# Tuning an antibody interface against a protein tyrosine phosphatase

The starting design is an antibody Fv modelled against part of a protein tyrosine phosphatase.

Target sequence: MERWFHPSVSGVDAEKLLLERGFDGSFLARLSSSNPGAFTLSVRRGKEVTHIKIQNNGDFFDLYGGEKFATLSELVQYYMENGGQLKEKNGQIIELKQPLICAEPTTER

Starting design: VH: QVQLVESGGGLVKPGGSLRLSCAASGFTIGKHDMTWIRQAPGQGLEWVSYIRARSDQAYYADSVKGRFTISRDNAKNSLFLQMNSLRVEDTAVYYCARGNGQGFMDVWGQGTTVTVSS VL: DIQMTQSPSSLSASVGDRVTITCRASQSIDDDLNWYQQKPGKAPKLLIYAAKYLQSGVPSRFSGSGSGTDFTLTISSLQPEDFATYYCQQDDNLNSLTFGQGTRLEIK

This is the structural model for those sequences.
Amino acid sequence: MERWFHPSVSGVDAEKLLLERGFDGSFLARLSSSNPGAFTLSVRRGKEVTHIKIQNNGDFFDLYGGEKFATLSELVQYYMENGGQLKEKNGQIIELKQPLICAEPTTER
Amino acid sequence: QVQLVESGGGLVKPGGSLRLSCAASGFTIGKHDMTWIRQAPGQGLEWVSYIRARSDQAYYADSVKGRFTISRDNAKNSLFLQMNSLRVEDTAVYYCARGNGQGFMDVWGQGTTVTVSS
Amino acid sequence: DIQMTQSPSSLSASVGDRVTITCRASQSIDDDLNWYQQKPGKAPKLLIYAAKYLQSGVPSRFSGSGSGTDFTLTISSLQPEDFATYYCQQDDNLNSLTFGQGTRLEIK
């Protein structure tokens, strides 16, 4: 169902995957290696990949401020539908345009 | 015009307590992540504590957990560090710094000196 | 905790030199790496955030690069005011923000 979620992918792997297989605006979500229970969005812009941390405080998910979500899926859907709302650390708008699908054969339904 | 000013440093004996204050001007302290960083004489920077924007959620370095408490008072536009059970190794200049929601510190105060000595 | 190791611990250089300082993280921190400059008796000053972006007001001779575990701060043509101590700092885990031990850059 959540085919944009890549549970086994590191940040380095995410960069490689997005640069090799993605396009501008391609993204994936992955586990944070340094903060258990947290997630990271890896998003391609042109020939670069940026990583945006997703906070999980036990009650909700957010991007360290902004809209609050009960689930990761709701967060991702919101930012896909609202392209002007996601900002990088430098304040530039970045968009979640298309998911990079996890190539896991058992996840089809 | 954006400024942080620390105060409350001084000389204290081991086992004692101090409360550091950090007054913010030019921005609303409650809307930013806030941080304490310290620097022992002749040494590098050491992160001490962090408090989230719009929240009381706080984090501490292992060396100070259980002894130090970070807090803020939005009405006074001020950040605080309550330091209990002080040790000689807590001797340092303590800096207050503003986070930009991402954990990097874009505004720093001038520091206040804490000396823990018998 | 994520350990940050800077190299070298100190170096001497002349005005006009190209200077490179490295920072290695004990585990991947993506691009969550910041650089600070500190002059004696002064508070640190942010130079670079997210590994490569210059903070407002920082001269373009400063640049940052890297992702994952290995990061570099470069000064393309050293100026007299650049003699200072430089620190890297990771913000990948907000529960444990850690600094490198510092690199002291001295005039030759």

Every structure and outcome described here is a computed prediction, plausible but untested by experiment. Residues are numbered sequentially along each chain, not by an antibody scheme.

The light chain makes most of the contacts. Light-chain Asp30 forms a salt bridge with target Arg30, Asp32 with target Lys53 and Lys89, and Asp91 with target Lys89. CDR-L3 also meets the target loop carrying Ser34 and Asn35, while CDR-L2 lies by target Glu48 and Asn90. Heavy-chain Arg52 rests against target Tyr64, and CDR-H3 against target Lys89.

## The CDR-H2 edge

Heavy-chain Gln57Lys changes a residue that only grazes target Asn57. Predicted binding is essentially unchanged, so the starting sequence remains the working design. The lysine finds no stable partner, which probably leaves its charge with little to contribute.

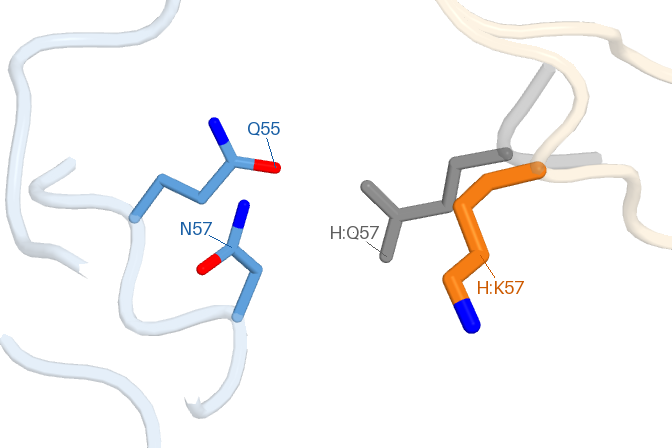
Heavy-chain Gln57Lys with target Gln55 and Asn57, showing the old side chain in gray, the new one in orange and target residues in blue. Dashes in these pictures mark polar contacts in a single prediction; the discussion ignores those that don't recur across predictions.

Heavy-chain Gln57Arg replaces the same glutamine beside target Asn57. Predicted affinity stays about level, and the mutation is not kept. Arginine makes no lasting contact either. Elsewhere, light-chain Tyr53 gains a hydrogen bond to target Glu48 while light-chain Ala50 leaves target Lys89. This position seems too peripheral for either basic side chain to matter.

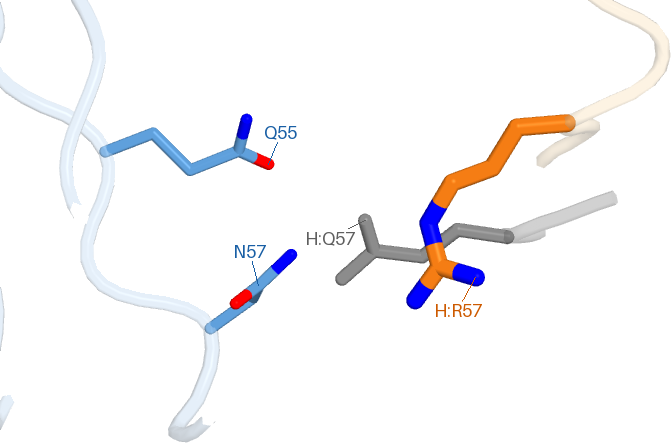
Heavy-chain Gln57Arg with target Gln55 and Asn57.

## The light-chain face

Light-chain Asn95Lys, in CDR-L3, replaces a residue hydrogen-bonded to target Asn35. Predicted binding is improved, and this becomes the working design. The lysine only brushes target Asn35 and Asn56, but heavy-chain Arg52 gains a salt bridge with target Asp62, and heavy-chain Gln57 and Gln102 settle against target Asn57 and Tyr64, respectively. The benefit may therefore come indirectly, from a better-seated heavy chain.

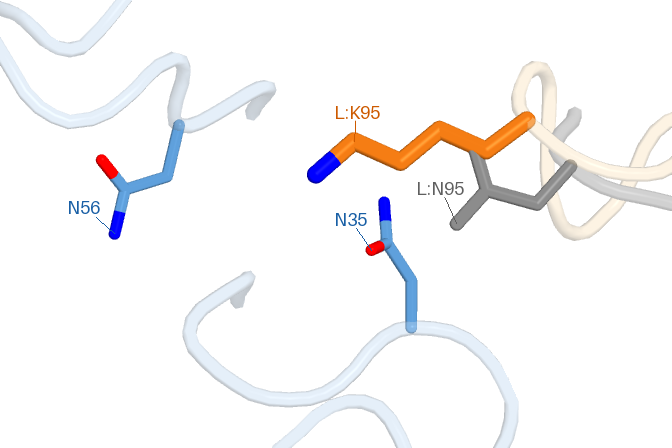
Light-chain Asn95Lys with target Asn35 and Asn56.

Light-chain Asp32Lys reverses a CDR-L1 charge that pairs with target Lys53 and Lys89. Predicted affinity is lower, so the aspartate stays. The antibody adopts a different pose, with the new lysine against target Arg3. Repulsion from the target lysines plausibly disfavors the original arrangement.

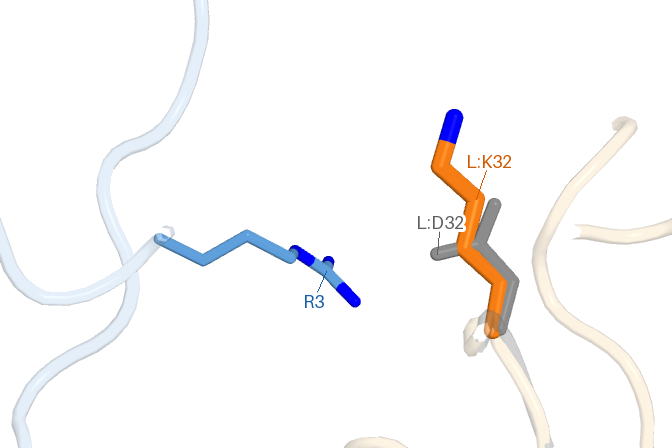
Light-chain Asp32Lys with target Arg3, the old binder superimposed on the new pose.

In the working design, light-chain Asp92 of CDR-L3 hydrogen-bonds to target Ser34 and forms a salt bridge with target Lys53. With Asp92Tyr, predicted binding is greatly reduced, and the mutation is dropped. The antibody cannot be placed reliably, so the tyrosine's contacts are unknown. Both the lost charge and the added bulk could be responsible.

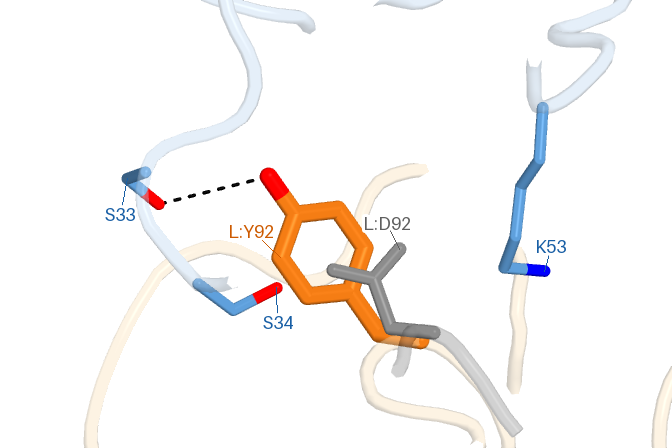
Light-chain Asp92Tyr with target Ser33, Ser34 and Lys53.

Light-chain Asn93Ser shortens the neighboring residue, which hydrogen-bonds to the backbone of target Ser34 and lies against target Ser34 and Asn35. Predicted affinity is much lower, and asparagine is retained. Serine merely skims this loop, probably because it is too short to keep the bond. Heavy-chain Arg52 also loses its bridge to target Asp62.

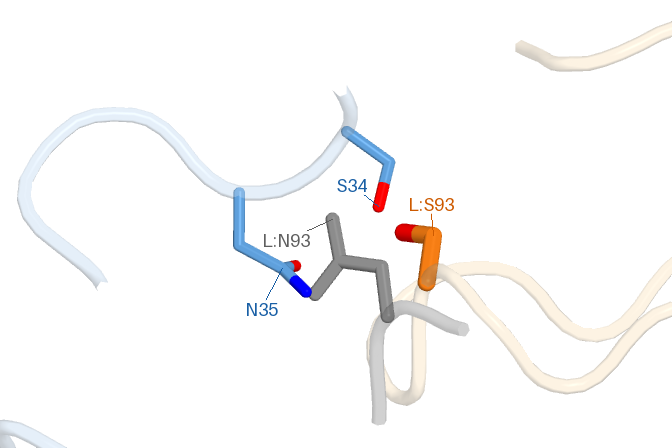
Light-chain Asn93Ser with target Ser34 and Asn35.

In CDR-L2, light-chain Lys52His replaces the salt-bridge partner of target Glu48. The design has reduced predicted binding and is set aside. Histidine, shorter and mostly neutral, holds no steady contact. CDR-L1 gains hydrogen bonds to target Ser33, but these apparently cannot offset the missing charge pair and the loss of heavy-chain contacts with target Asp62, Asn57 and Tyr64.

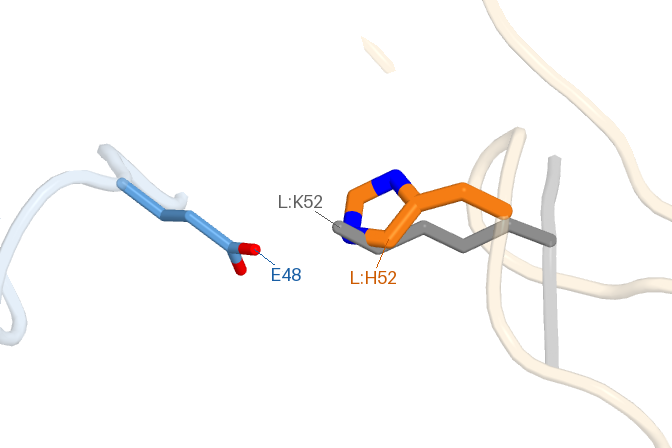
Light-chain Lys52His with target Glu48.

Light-chain Tyr49Asp puts an acid in place of a framework ring that leans on target Lys89 and Asn90. Predicted binding is sharply reduced, so tyrosine stays. The aspartate hardly reaches either residue, and contacts rearrange, with heavy-chain Gln102 now hydrogen-bonding to target Lys53. A nearby lysine does not always call for an acid: here the ring's broad surface seems to matter more.

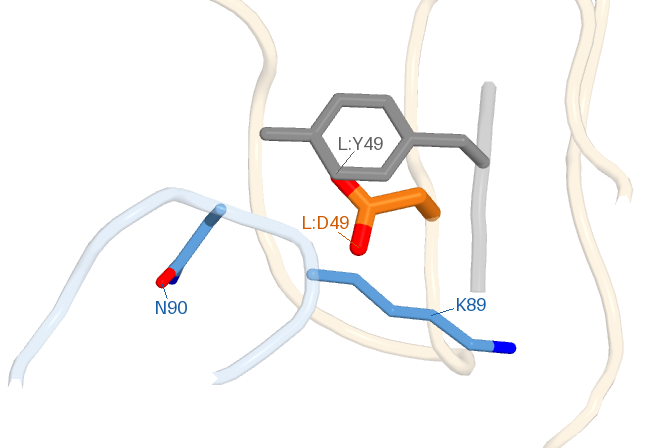
Light-chain Tyr49Asp with target Lys89 and Asn90.

Light-chain Asp30Ile alters a CDR-L1 residue that, in the working design, bridges target Arg30 and Lys53 and touches target His51. Predicted affinity is far lower, and the mutation is discarded. No dependable pose emerges. A likely cause is that a hydrophobic side chain cannot balance these positive charges.

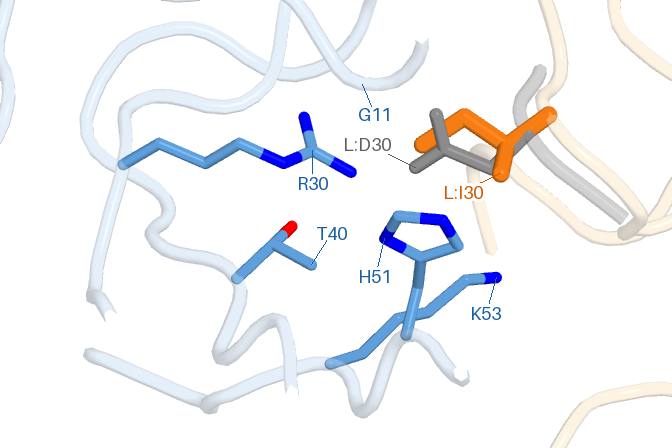
Light-chain Asp30Ile with target Gly11, Arg30, Thr40, His51 and Lys53.

Light-chain Asp91Glu lengthens the CDR-L3 acid paired with target Lys89 by one methylene. The result is much lower predicted affinity, so aspartate is kept. Glutamate bridges both target Lys53 and Lys89, yet heavy-chain Arg52 parts from target Asp62 and heavy-chain Phe104 from target Lys89. The extra length may unseat the heavy chain, so an added salt bridge must be weighed against the whole interface.

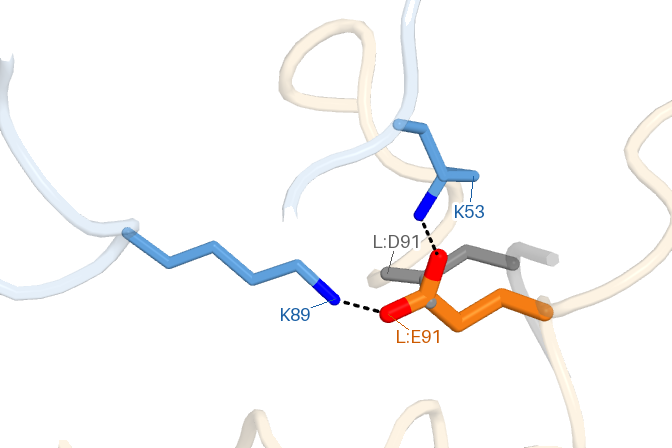
Light-chain Asp91Glu with target Lys53 and Lys89.

Light-chain Asn93Asp swaps the amide that contacts target Ser34 and Asn35 for an acid of similar shape. Predicted binding is reduced, and the working design stands. Aspartate still rests against target Ser34 but loses the hydrogen bond to its backbone. Taken with the serine design, this suggests the site needs both asparagine's reach and its hydrogen-bond donor.

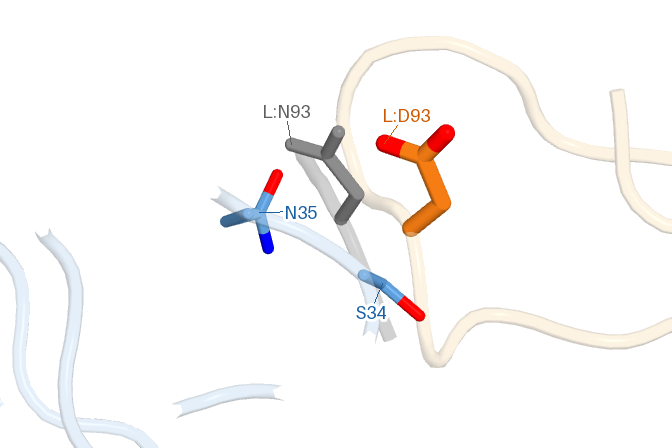
Light-chain Asn93Asp with target Ser34 and Asn35.

Light-chain Lys95Thr puts a short, branched residue where lysine lightly touches target Asn35 and Asn56. Predicted affinity is lower, so lysine carries forward. Threonine has no stable partner, and the heavy-chain contacts that arrived with the lysine disappear. This supports an indirect role for that lysine, although the mechanism is unclear.

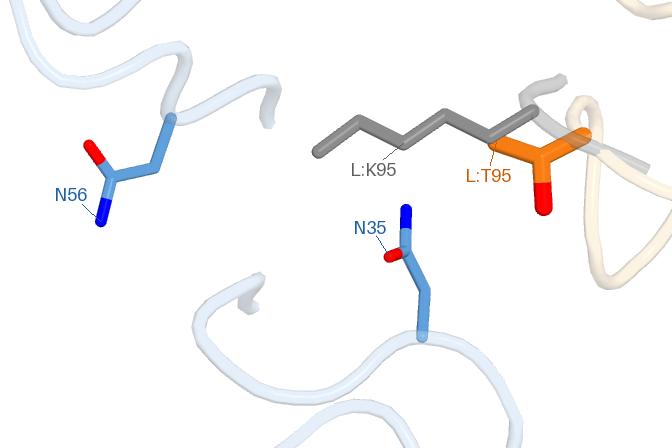
Light-chain Lys95Thr with target Asn35 and Asn56.

## Around target Tyr64 and Lys89

Heavy-chain Gln102Gly removes a CDR-H3 side chain that lies against target Tyr64 and Lys89. Predicted affinity is higher, and the mutation joins light-chain Asn95Lys in the working design. Glycine scarcely meets target Tyr64, and light-chain Ala50 loses contact with target Lys89. The contacts do not explain the gain, though glycine may relieve crowding or backbone strain.

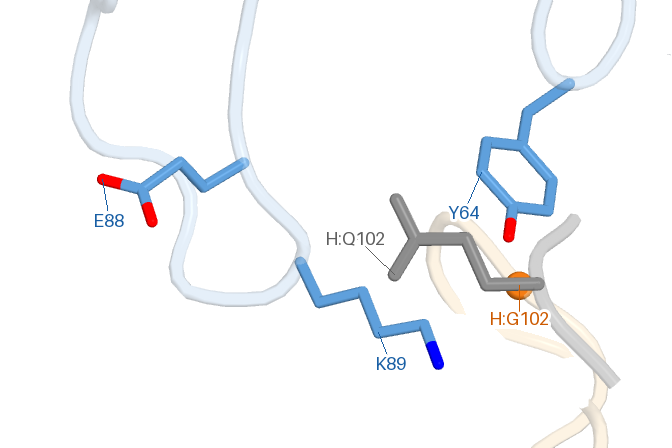
Heavy-chain Gln102Gly with target Tyr64, Glu88 and Lys89.

Light-chain Tyr49Trp enlarges the framework ring against target Lys89 and Asn90. Predicted binding is strongly reduced, and tyrosine is retained. Tryptophan touches the same residues, while light-chain Tyr53 gains a hydrogen bond to target Glu48 and light-chain Ile2 leaves target Ser34. These modest shifts do not account for so large a drop. Since aspartate also fares poorly, the site may be closely matched to tyrosine's size and shape.

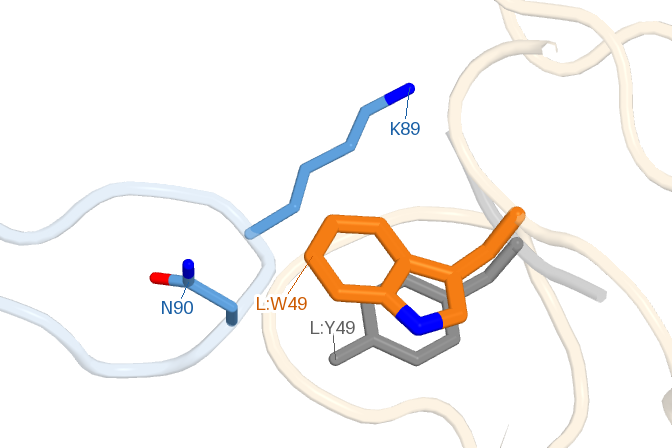
Light-chain Tyr49Trp with target Lys89 and Asn90.

Heavy-chain Gly101Asp adds a side chain where CDR-H3 makes only glancing contact with target Tyr64 and Lys89. This improves predicted binding and enters the working design. The aspartate sits against target Tyr64 without forming a salt bridge. Closer packing is a plausible reason, perhaps helped by longer-range attraction to the target's lysines.

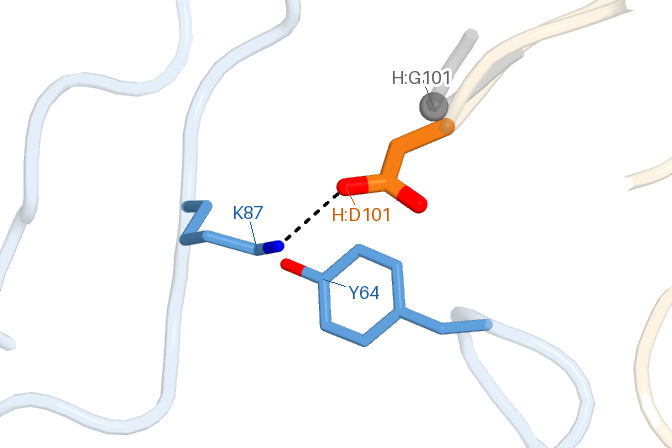
Heavy-chain Gly101Asp with target Tyr64 and Lys87.

Heavy-chain Phe104Tyr adds a hydroxyl to the CDR-H3 ring resting on target Lys89. Predicted affinity is lower, so phenylalanine stays. Tyrosine keeps that contact and adds a hydrogen bond to the backbone of target Lys89. The contacts alone do not explain the loss, but stripping water from the hydroxyl may cost more than the bond returns.

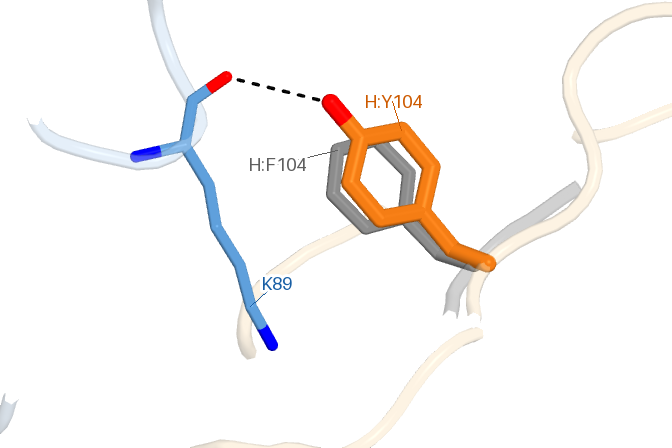
Heavy-chain Phe104Tyr with target Lys89.

## The interface as a whole

The best design combines heavy-chain Gly101Asp/Gln102Gly with light-chain Asn95Lys. Its predicted affinity is much higher than that of the starting design, and its interface is modelled with confidence. In this complex, light-chain Lys95 hydrogen-bonds to the backbone of target Asn56.

Final design: VH: QVQLVESGGGLVKPGGSLRLSCAASGFTIGKHDMTWIRQAPGQGLEWVSYIRARSDQAYYADSVKGRFTISRDNAKNSLFLQMNSLRVEDTAVYYCARGNDGGFMDVWGQGTTVTVSS VL: DIQMTQSPSSLSASVGDRVTITCRASQSIDDDLNWYQQKPGKAPKLLIYAAKYLQSGVPSRFSGSGSGTDFTLTISSLQPEDFATYYCQQDDNLKSLTFGQGTRLEIK

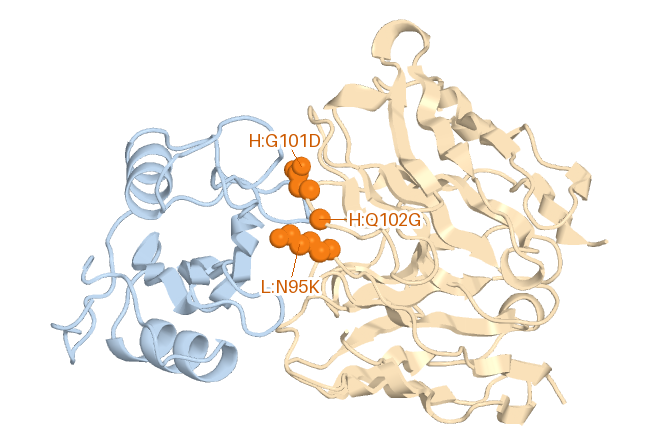
The whole final complex, with the target in pale blue, the binder in pale orange and the side chains that differ from the start as orange spheres.

The predictions favor short acids at light-chain positions 30, 32, 91 and 92, facing the basic patch of target Arg30, Lys53 and Lys89. They also favor light-chain Tyr49 and heavy-chain Phe104 against target Lys89, light-chain Asn93 at the backbone of target Ser34, and light-chain Lys52 opposite target Glu48.

Predicted gains lie around this core: lysine at light-chain position 95, and aspartate and glycine at heavy-chain positions 101 and 102, near target Tyr64. A positive charge at heavy-chain position 57 makes little predicted difference. The changes to avoid are removing or reversing the core charges, altering the rings beside target Lys89, and giving up the backbone hydrogen bond at target Ser34. Even conservative replacements in the core can reduce predicted binding, including those that add a salt bridge or hydrogen bond.